Mutational analysis of a minibinder against Pedobacter RadC

Target, the DNA repair protein RadC from Pedobacter (possibly a single domain): MVQNKLSRVAEIQVIYKPHYNTQNRPKITNASLAYKLFLAQWSMDKIEYLEEFKMMLLSRSNRVLGIVDISTDGISKTVADPKVIFGIALKAAASGIILCHNHPSGALEPGSDNIKVAEKLCWGAKILEIEIVDYLIISKNSFYSYSDEGLL

Starting binder, 94 residues: MSLRSRIVRRIIRVAARARNAPNPSPEELEIYKQALQILIEVLREVLAAEGSAPPFDLDKIMAIASSPEEEFRNNLAEVYEALAEDSDLFEEEQ

In silico complex, binder last:
């Protein structure tokens, strides 16, 4: 029986894609490596047209558990719902996360809204004992790391 | 340790932190409330996936976490104490 729980149908679908077995998990030691791993998962046909938001789940030793698609925002802003982000991280037993979205224009620096969202997420992460290791804004050819730029 | 047990322990820890926070601002209280809401929803999903009964009254705790800040503050000690008294919910990890 399909119960029509319509009020929840429009919620953002979350897809967990574990790409690494336990023995071959890459260890994140810098933003450039995180960027390369994210880019390998990005829709290269759409990276210049559509904003996508992904999250990398990390073990306590900063090894990649997987990369999750959070949302596709075709309008104007990346959706960064703390309930979705932290709900997934908690269910995956992740100790840390790296957040990532692209700017289709290729502009890499965060806007003021991006910075405010990151600040709110950092407070929530602290309370939930989840480390936000980095936040990346990416394009086809380069990236901006909040951690490298002192914003985290 | 099971995912369920990890989530339950974290609920208890967040409740304890909120209870012990000295004079938290309304903004800080809202963050504690949102954290509890997230944890309860995750626990519901975990229990549904396991086919397990809830270990305590999730709807009651969610209602407290969703209440106005003054009411949340007033009921928080009781939530923490009720969770801490139910030894069936705690599994010590070694």
């Amino acid at each position: 029986m399909v119960q029509n729980k319509l009020s929840r149908v429009a919620e953002i679908q979350v897809i967990y894609k574990p790409h690494y077995n336990t023995q071959n998990r890459p260890k994140i030691t810098n933003a450039s490596l995180a960027y390369k791993l994210f880019l390998a998962q990005w829709s290269m046909d759409k990276i210049e047209y559509l904003e996508e938001f992904k999250m990398m789940l990390l073990s306590r030793s900063n090894r990649v558990l997987g990369i999750v698609d959070i949302s596709t925002d075709g309008i104007s802003k990346t959706v960064a719902d703390p309930k979705v982000i932290f709900g997934i991280a908690l269910k995956a037993a992740a100790s840390g996360i790296i957040l990532c979205h692209n700017h289709p224009s290729g502009a890499l620096e965060p806007g003021s809204d991006n910075i405010k969202v990151a600040e709110k997420l950092c407070w929530g992460a602290k309370i939930l004992e989840i480390e936000i290791v980095d936040y990346l804004i990416i394009s086809k050819n380069s990236f901006y790391s909040y951690s490298d730029e002192g914003l985290l | 340790m099971s995912l369920r047990s990890r989530i339950v322990r974290r609920i208890i820890r967040v409740a304890a932190r909120a209870r012990n926070a000295p004079n938290p601002s309304p903004e800080e209280l809202e963050i504690y409330k949102q954290a509890l809401q997230i944890l309860i929803e995750v626990l519901r999903e975990v229990l549904a996936a396991e086919g397990s009964a809830p270990p305590f009254d999730l709807d009651k705790i969610m209602a407290i976490a969703s209440s106005p800040e003054e009411e949340f503050r007033n009921n928080l000690a009781e939530v923490y104490e009720a969770l801490a008294e139910d030894s069936d919910l705690f599994e010590e990890e070694q």

The site is largely helical. Target Phe86, Leu90, Trp123, Ile127 and Leu128 offer a hydrophobic surface, bordered by Lys83, Lys91 and the loop residue Glu129. Binder helices 1 and 2 cover it, with Arg13 and Arg17 forming salt bridges to target Glu129, and Glu45 to target Lys91. Every structure and binding outcome here is computed, and none is measured. Each mutant of the binder is built on, and compared with, the best design so far, called the reference.

(1) Mutant R6Y/L39I gives a predicted gain in affinity. On helix 1, Tyr6 rests against target Ala93, which the arginine only grazed. On helix 2, Ile39 retains the leucine's contacts with target Leu90 and Leu128. Binder Arg10 trades its contact with target Leu90 for a hydrogen bond to the Glu129 backbone. The added packing and hydrogen bond may both contribute. This mutant becomes the reference.

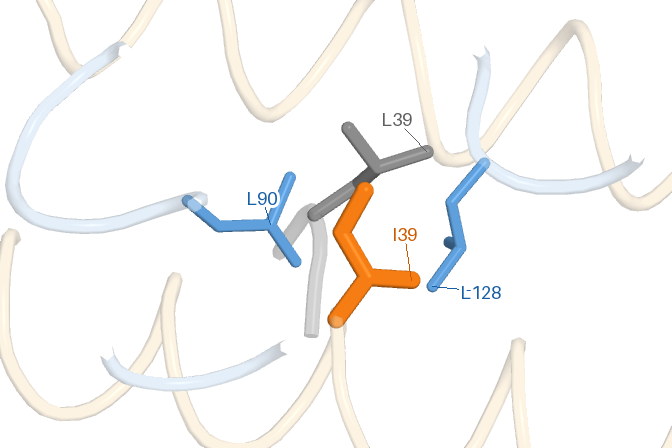
L39I beside target Leu90 and Leu128, with the old side chain gray, the new one orange and target residues blue. Here and below, any dashes link polar atoms that lie close in one sampled model; only those that persist from model to model count as bonds in the text.

(2) Versus the reference, R17M/I31Q/E45R is predicted to bind far worse. Met17 cannot reproduce the arginine's salt bridge to target Glu129 or its hydrogen bonds to the Lys126 and Ile127 backbone. Gln31 still meets target Trp123 and Ile127, but brings a polar amide to hydrophobic partners. Arg45 replaces the salt bridge to target Lys91 with like charges in proximity. Any of these could be costly, and the reference stands.

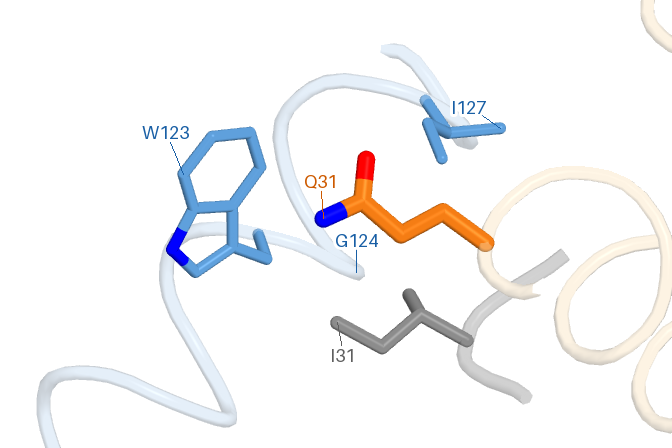
I31Q with target Trp123, Gly124 and Ile127.

(3) Per the model, binding after R17K/P54S moves upward. Lys17, also positively charged, preserves the salt bridge to target Glu129 and both backbone hydrogen bonds. Binder position 54 lies in a loop and makes no consistent target contact as either residue. The contacts do not explain the gain. Both mutations are carried forward.

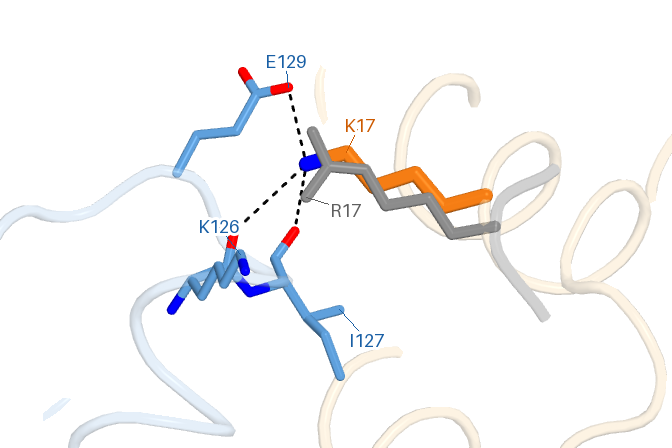
R17K with target Lys126, Ile127 and Glu129.

(4) For V14T/E45Y, the prediction is a large loss of affinity. Thr14 puts a hydroxyl in place of a valine methyl and largely loses touch with target Ile127 and Leu128. Tyr45 lies against target Lys91 but has no charge to pair with it. Weaker hydrophobic and electrostatic contacts probably both matter. Neither mutation is kept.

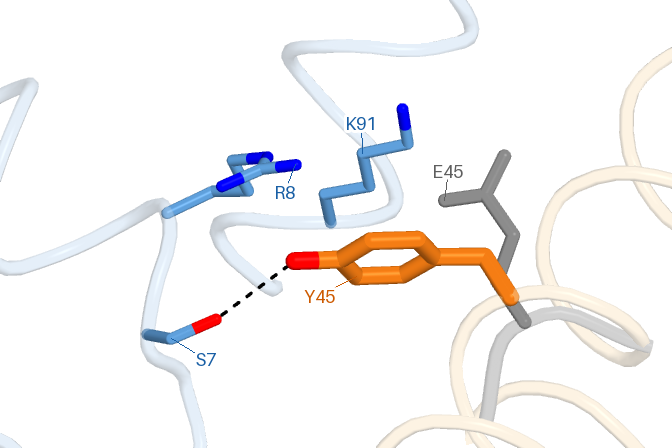
E45Y near target Ser7, Arg8 and Lys91.

(5) Compared with the reference, K17R/E28V is expected to bind much more weakly. The restored Arg17 makes the same contacts as lysine, and Val28 on helix 2 meets target Trp123 as the glutamate did. Neighboring binder Glu27 loses its contact with that ring, but so small a change hardly accounts for the outcome. The reference is unchanged.

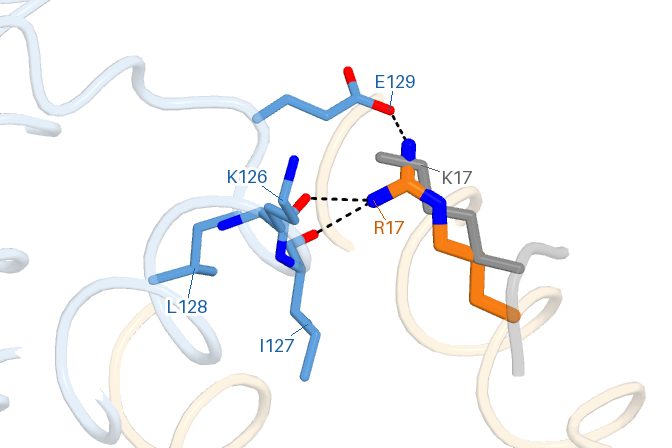
K17R with target Lys126, Ile127, Leu128 and Glu129.

(6) With V14I/I38M, modelled binding declines. The larger Ile14 keeps target Ile127 but loses Leu128. On helix 2, Met38 retains target Lys83 and Phe86, leaves Pro82 and reaches Leu90 and Leu128, while binder Ile39 loses target Leu128. Both substitutions are hydrophobic, which suggests that shape matters here as well. They are discarded.

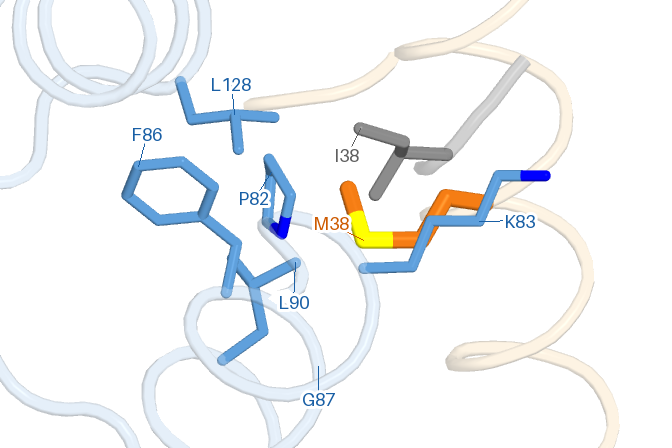
I38M among target Pro82, Lys83, Phe86, Leu90 and Leu128.

(7) Mutant E27Q/I38V shows a predicted drop in affinity. Gln27 on helix 2 only brushes target Trp123, against which the glutamate rested. Val38, one carbon shorter than isoleucine, keeps target Lys83 and Phe86 but no longer reaches Pro82. Thinner packing at both positions is a plausible cause, and the reference stays.

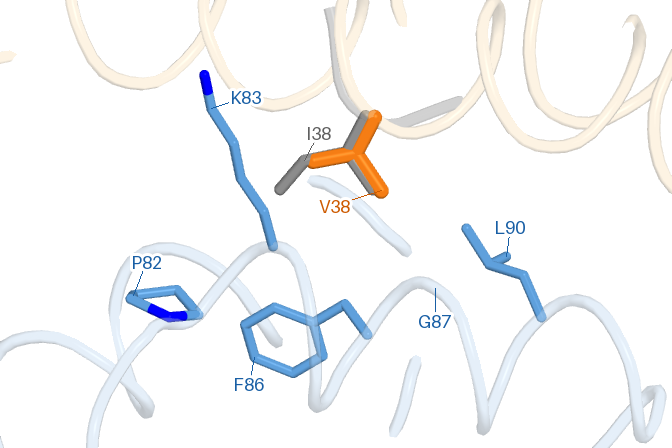
I38V with target Pro82, Lys83 and Phe86.

(8) Against the reference, I31V/I38D is computed to bind far worse. Val31 retains target Trp123 and Ile127. Asp38 keeps only target Lys83, giving up Pro82 and Phe86. A short, charged side chain probably suits this mostly nonpolar patch poorly, even with a lysine nearby. The mutant is set aside.

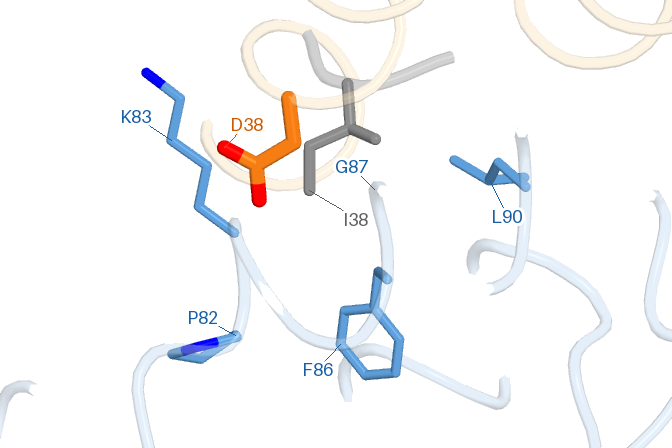
I38D with target Pro82, Lys83 and Phe86.

(9) After L3A/K17I/V42L, predicted binding falls steeply. No reliable binding arrangement emerges, so new contacts cannot be assigned. In the reference, binder Leu3 is peripheral, Lys17 makes polar contacts that isoleucine cannot, and Val42 sits against target Gly87, Leu90 and Lys91, where leucine might be crowded. None of the three is retained.

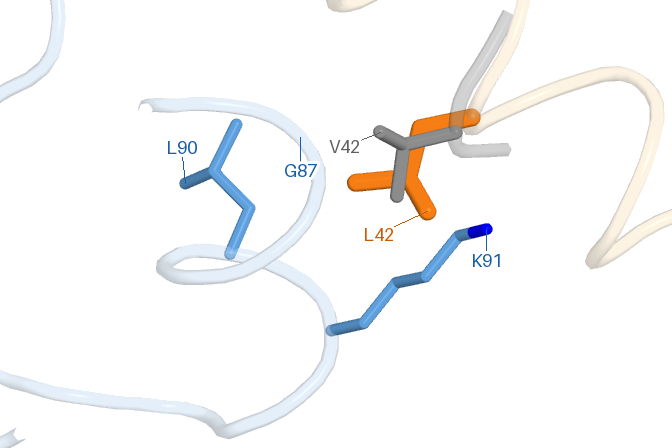
V42L and target Gly87, Leu90 and Lys91.

(10) K17M/E45Q carries a predicted affinity loss. Met17 touches target Ile127 but forfeits the backbone hydrogen bonds and the salt bridge to Glu129. Gln45 reduces the salt bridge with target Lys91 to a hydrogen bond. Removing two charge pairs likely outweighs these replacement contacts, so the reference holds.

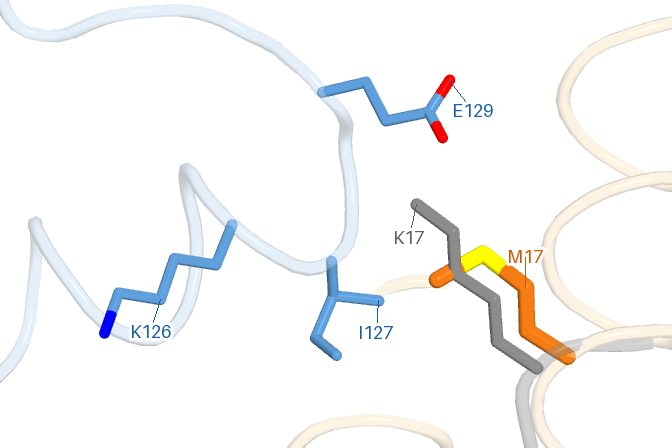
K17M with target Lys126, Ile127 and Glu129.

(11) Versus the reference, I31M/Q34M/D88E is predicted to bind better. Met31 keeps target Trp123 and exchanges Ile127 for Lys120. Met34 reaches target Pro82, whereas the glutamine had no lasting contact. Binder position 88, on helix 4, remains out of contact. The two long, flexible side chains may extend the nonpolar interface along helix 2, although neither is tested alone. All three mutations enter the reference.

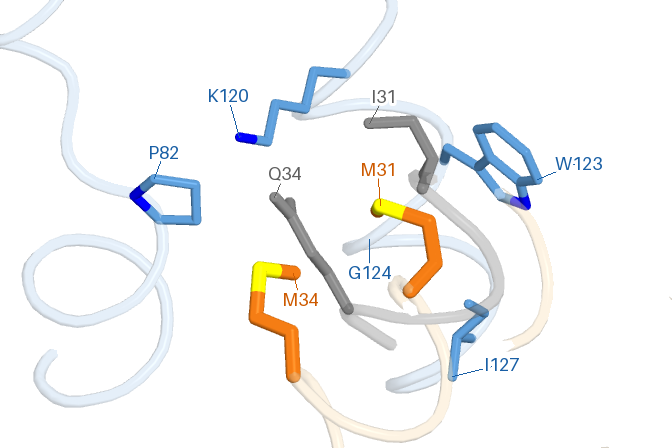
I31M and Q34M with target Pro82, Lys120, Trp123 and Ile127.

(12) In the model, R10W/M31T sends binding sharply downward. Trp10 lies against target Leu90, Leu128 and Glu129 but lacks the arginine's hydrogen bonds to the backbone of the latter two. The shorter Thr31 keeps target Trp123 and touches Ile127 instead of Lys120. Binder Lys17 also loses its hydrogen bond to target Lys126. Aromatic bulk apparently fails to offset these losses, and both mutations are dropped.

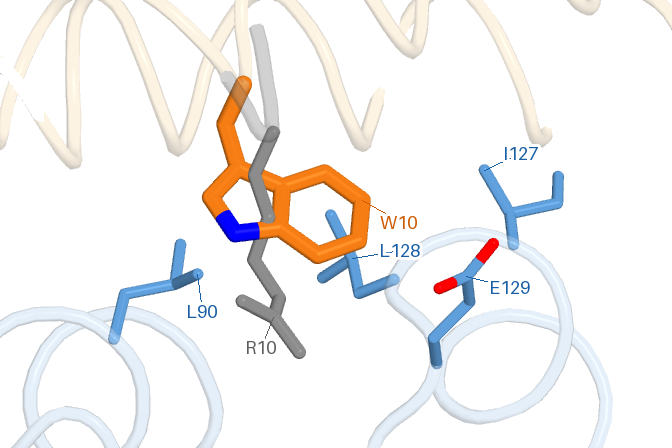
R10W with target Leu90, Leu128 and Glu129.

(13) For L3F/I38H, computed affinity decreases. Phe3 firms up a marginal contact with target Ala93. The more polar His38 leaves target Lys83 and Phe86 for Gly87, Leu90 and Lys91, and the binder shifts on the site. Binder Glu27 gains a salt bridge to target Lys120, but Ile7 loses target Leu90 and Arg10 its hydrogen bond to target Leu128. The new placement seems a poorer fit and is not adopted.

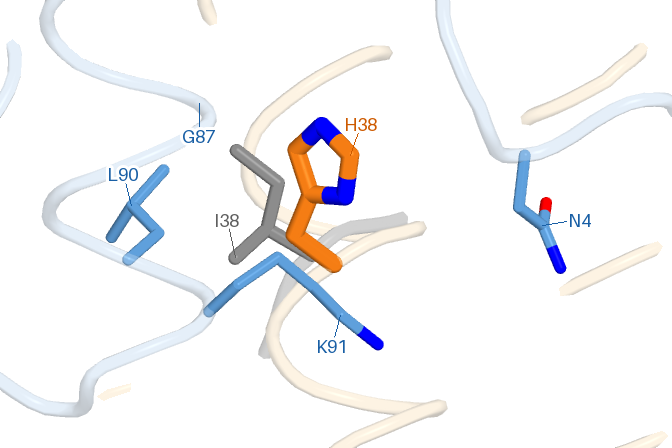
I38H with target Gly87, Leu90 and Lys91, the old binder laid onto the new pose.

(14) Relative to the reference, R13Y/E93D is expected to bind more weakly. Tyr13 on helix 1 replaces a salt bridge to target Glu129 with a hydrogen bond and packing. Binder Arg10 now pairs with that glutamate, while Lys17 loses both it and the hydrogen bond to target Ile127. Binder position 93 on helix 4 has no stable target contact, so the disturbed polar network is the likelier cause. The reference remains.

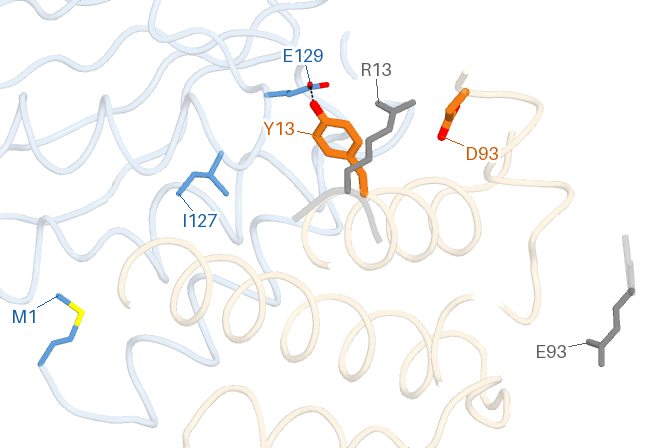
R13Y and E93D, with target Ile127 and Glu129.

(15) Modelled binding after V14A/E27R/E45A drops a long way. Ala14 scarcely reaches target Ile127, Arg27 disengages from target Trp123, and Ala45 loses the salt bridge to target Lys91. A new salt bridge from binder Arg10 to target Glu129 seems insufficient compensation for three weakened positions. The mutant is not kept.

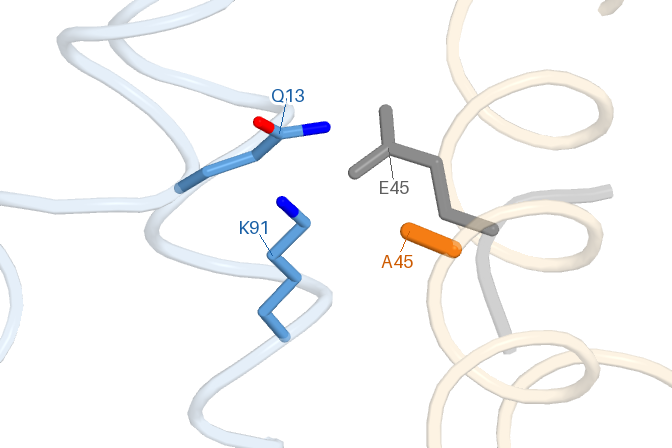
E45A with target Gln13 and Lys91.

(16) Mutant E27M/I38E yields a predicted loss of affinity. Met27 maintains the contact with target Trp123. Glu38 keeps target Lys83 but exchanges Phe86 for Gly87, and binder Met31 loses target Trp123. Although binder Met34 and Gln37 gain contacts with target Lys83, a carboxylate probably substitutes poorly for isoleucine beside Phe86. The reference is retained.

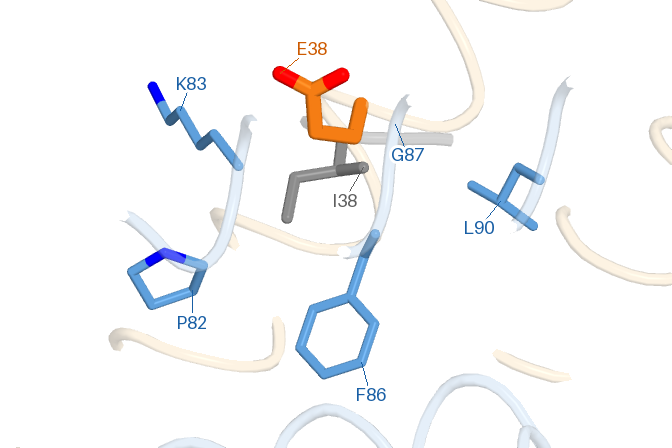
I38E with target Lys83, Phe86 and Gly87.

(17) Versus the reference, L3I/Y32E is predicted to bind far worse. Ile3, like the leucine, only skims target Leu90, Lys91 and Ala93. Glu32 on helix 2 all but loses the tyrosine's contact with target Ile127, and binder Lys17 loses its hydrogen bond to that residue's backbone. Replacing an aromatic ring with a charge beside this hydrophobic residue is the more likely cause. Neither mutation is carried forward.

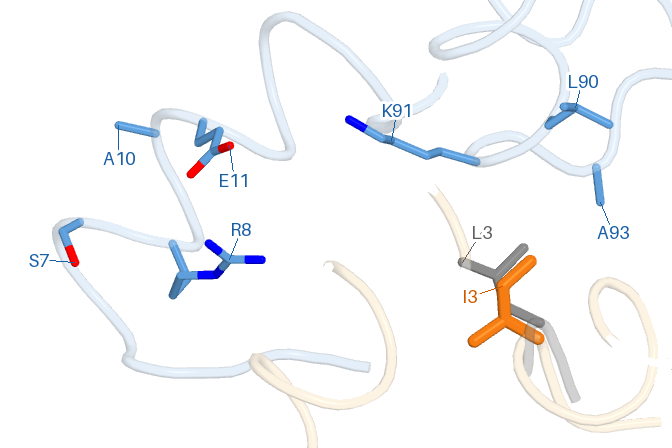
L3I near target Leu90, Lys91 and Ala93.

The best design is mutant 11, which combines R6Y, R17K, I31M, Q34M, L39I, P54S and D88E. It is predicted to bind far better than the starting binder, with a confidently modelled interface.

Final binder: MSLRSYIVRRIIRVAAKARNAPNPSPEELEMYKMALQIIIEVLREVLAAEGSASPFDLDKIMAIASSPEEEFRNNLAEVYEALAEDSELFEEEQ

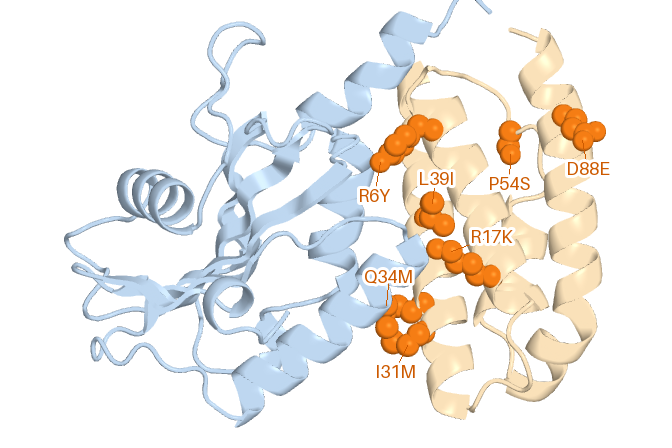
The final complex, with the target pale blue, the binder pale orange and side chains that differ from the start as orange spheres.

Because every mutant combines mutations, the preferences at single positions are inferences. The predictions favor a closely fitted hydrophobic center: binder Ile38 against target Lys83 and Phe86, Ile7, Ile39 and Val42 around target Leu90, and Val14, Tyr32 and Ala35 against target Ile127. Toward the rim, they favor methionines at binder positions 31 and 34, reaching target Lys120, Trp123 and Pro82, and Tyr6 against target Ala93. Glu27 and Glu28 complete the binder's contact with target Trp123.

The predictions also favor complementary charges on either side. Binder Arg10, Arg13 and Lys17 engage target Glu129 and the adjacent backbone, while binder Glu45 pairs with target Lys91. They argue against removing or reversing these charges, placing acidic or other strongly polar side chains at binder positions 31, 32 or 38, and changing the size or shape of Val14 or Ile38.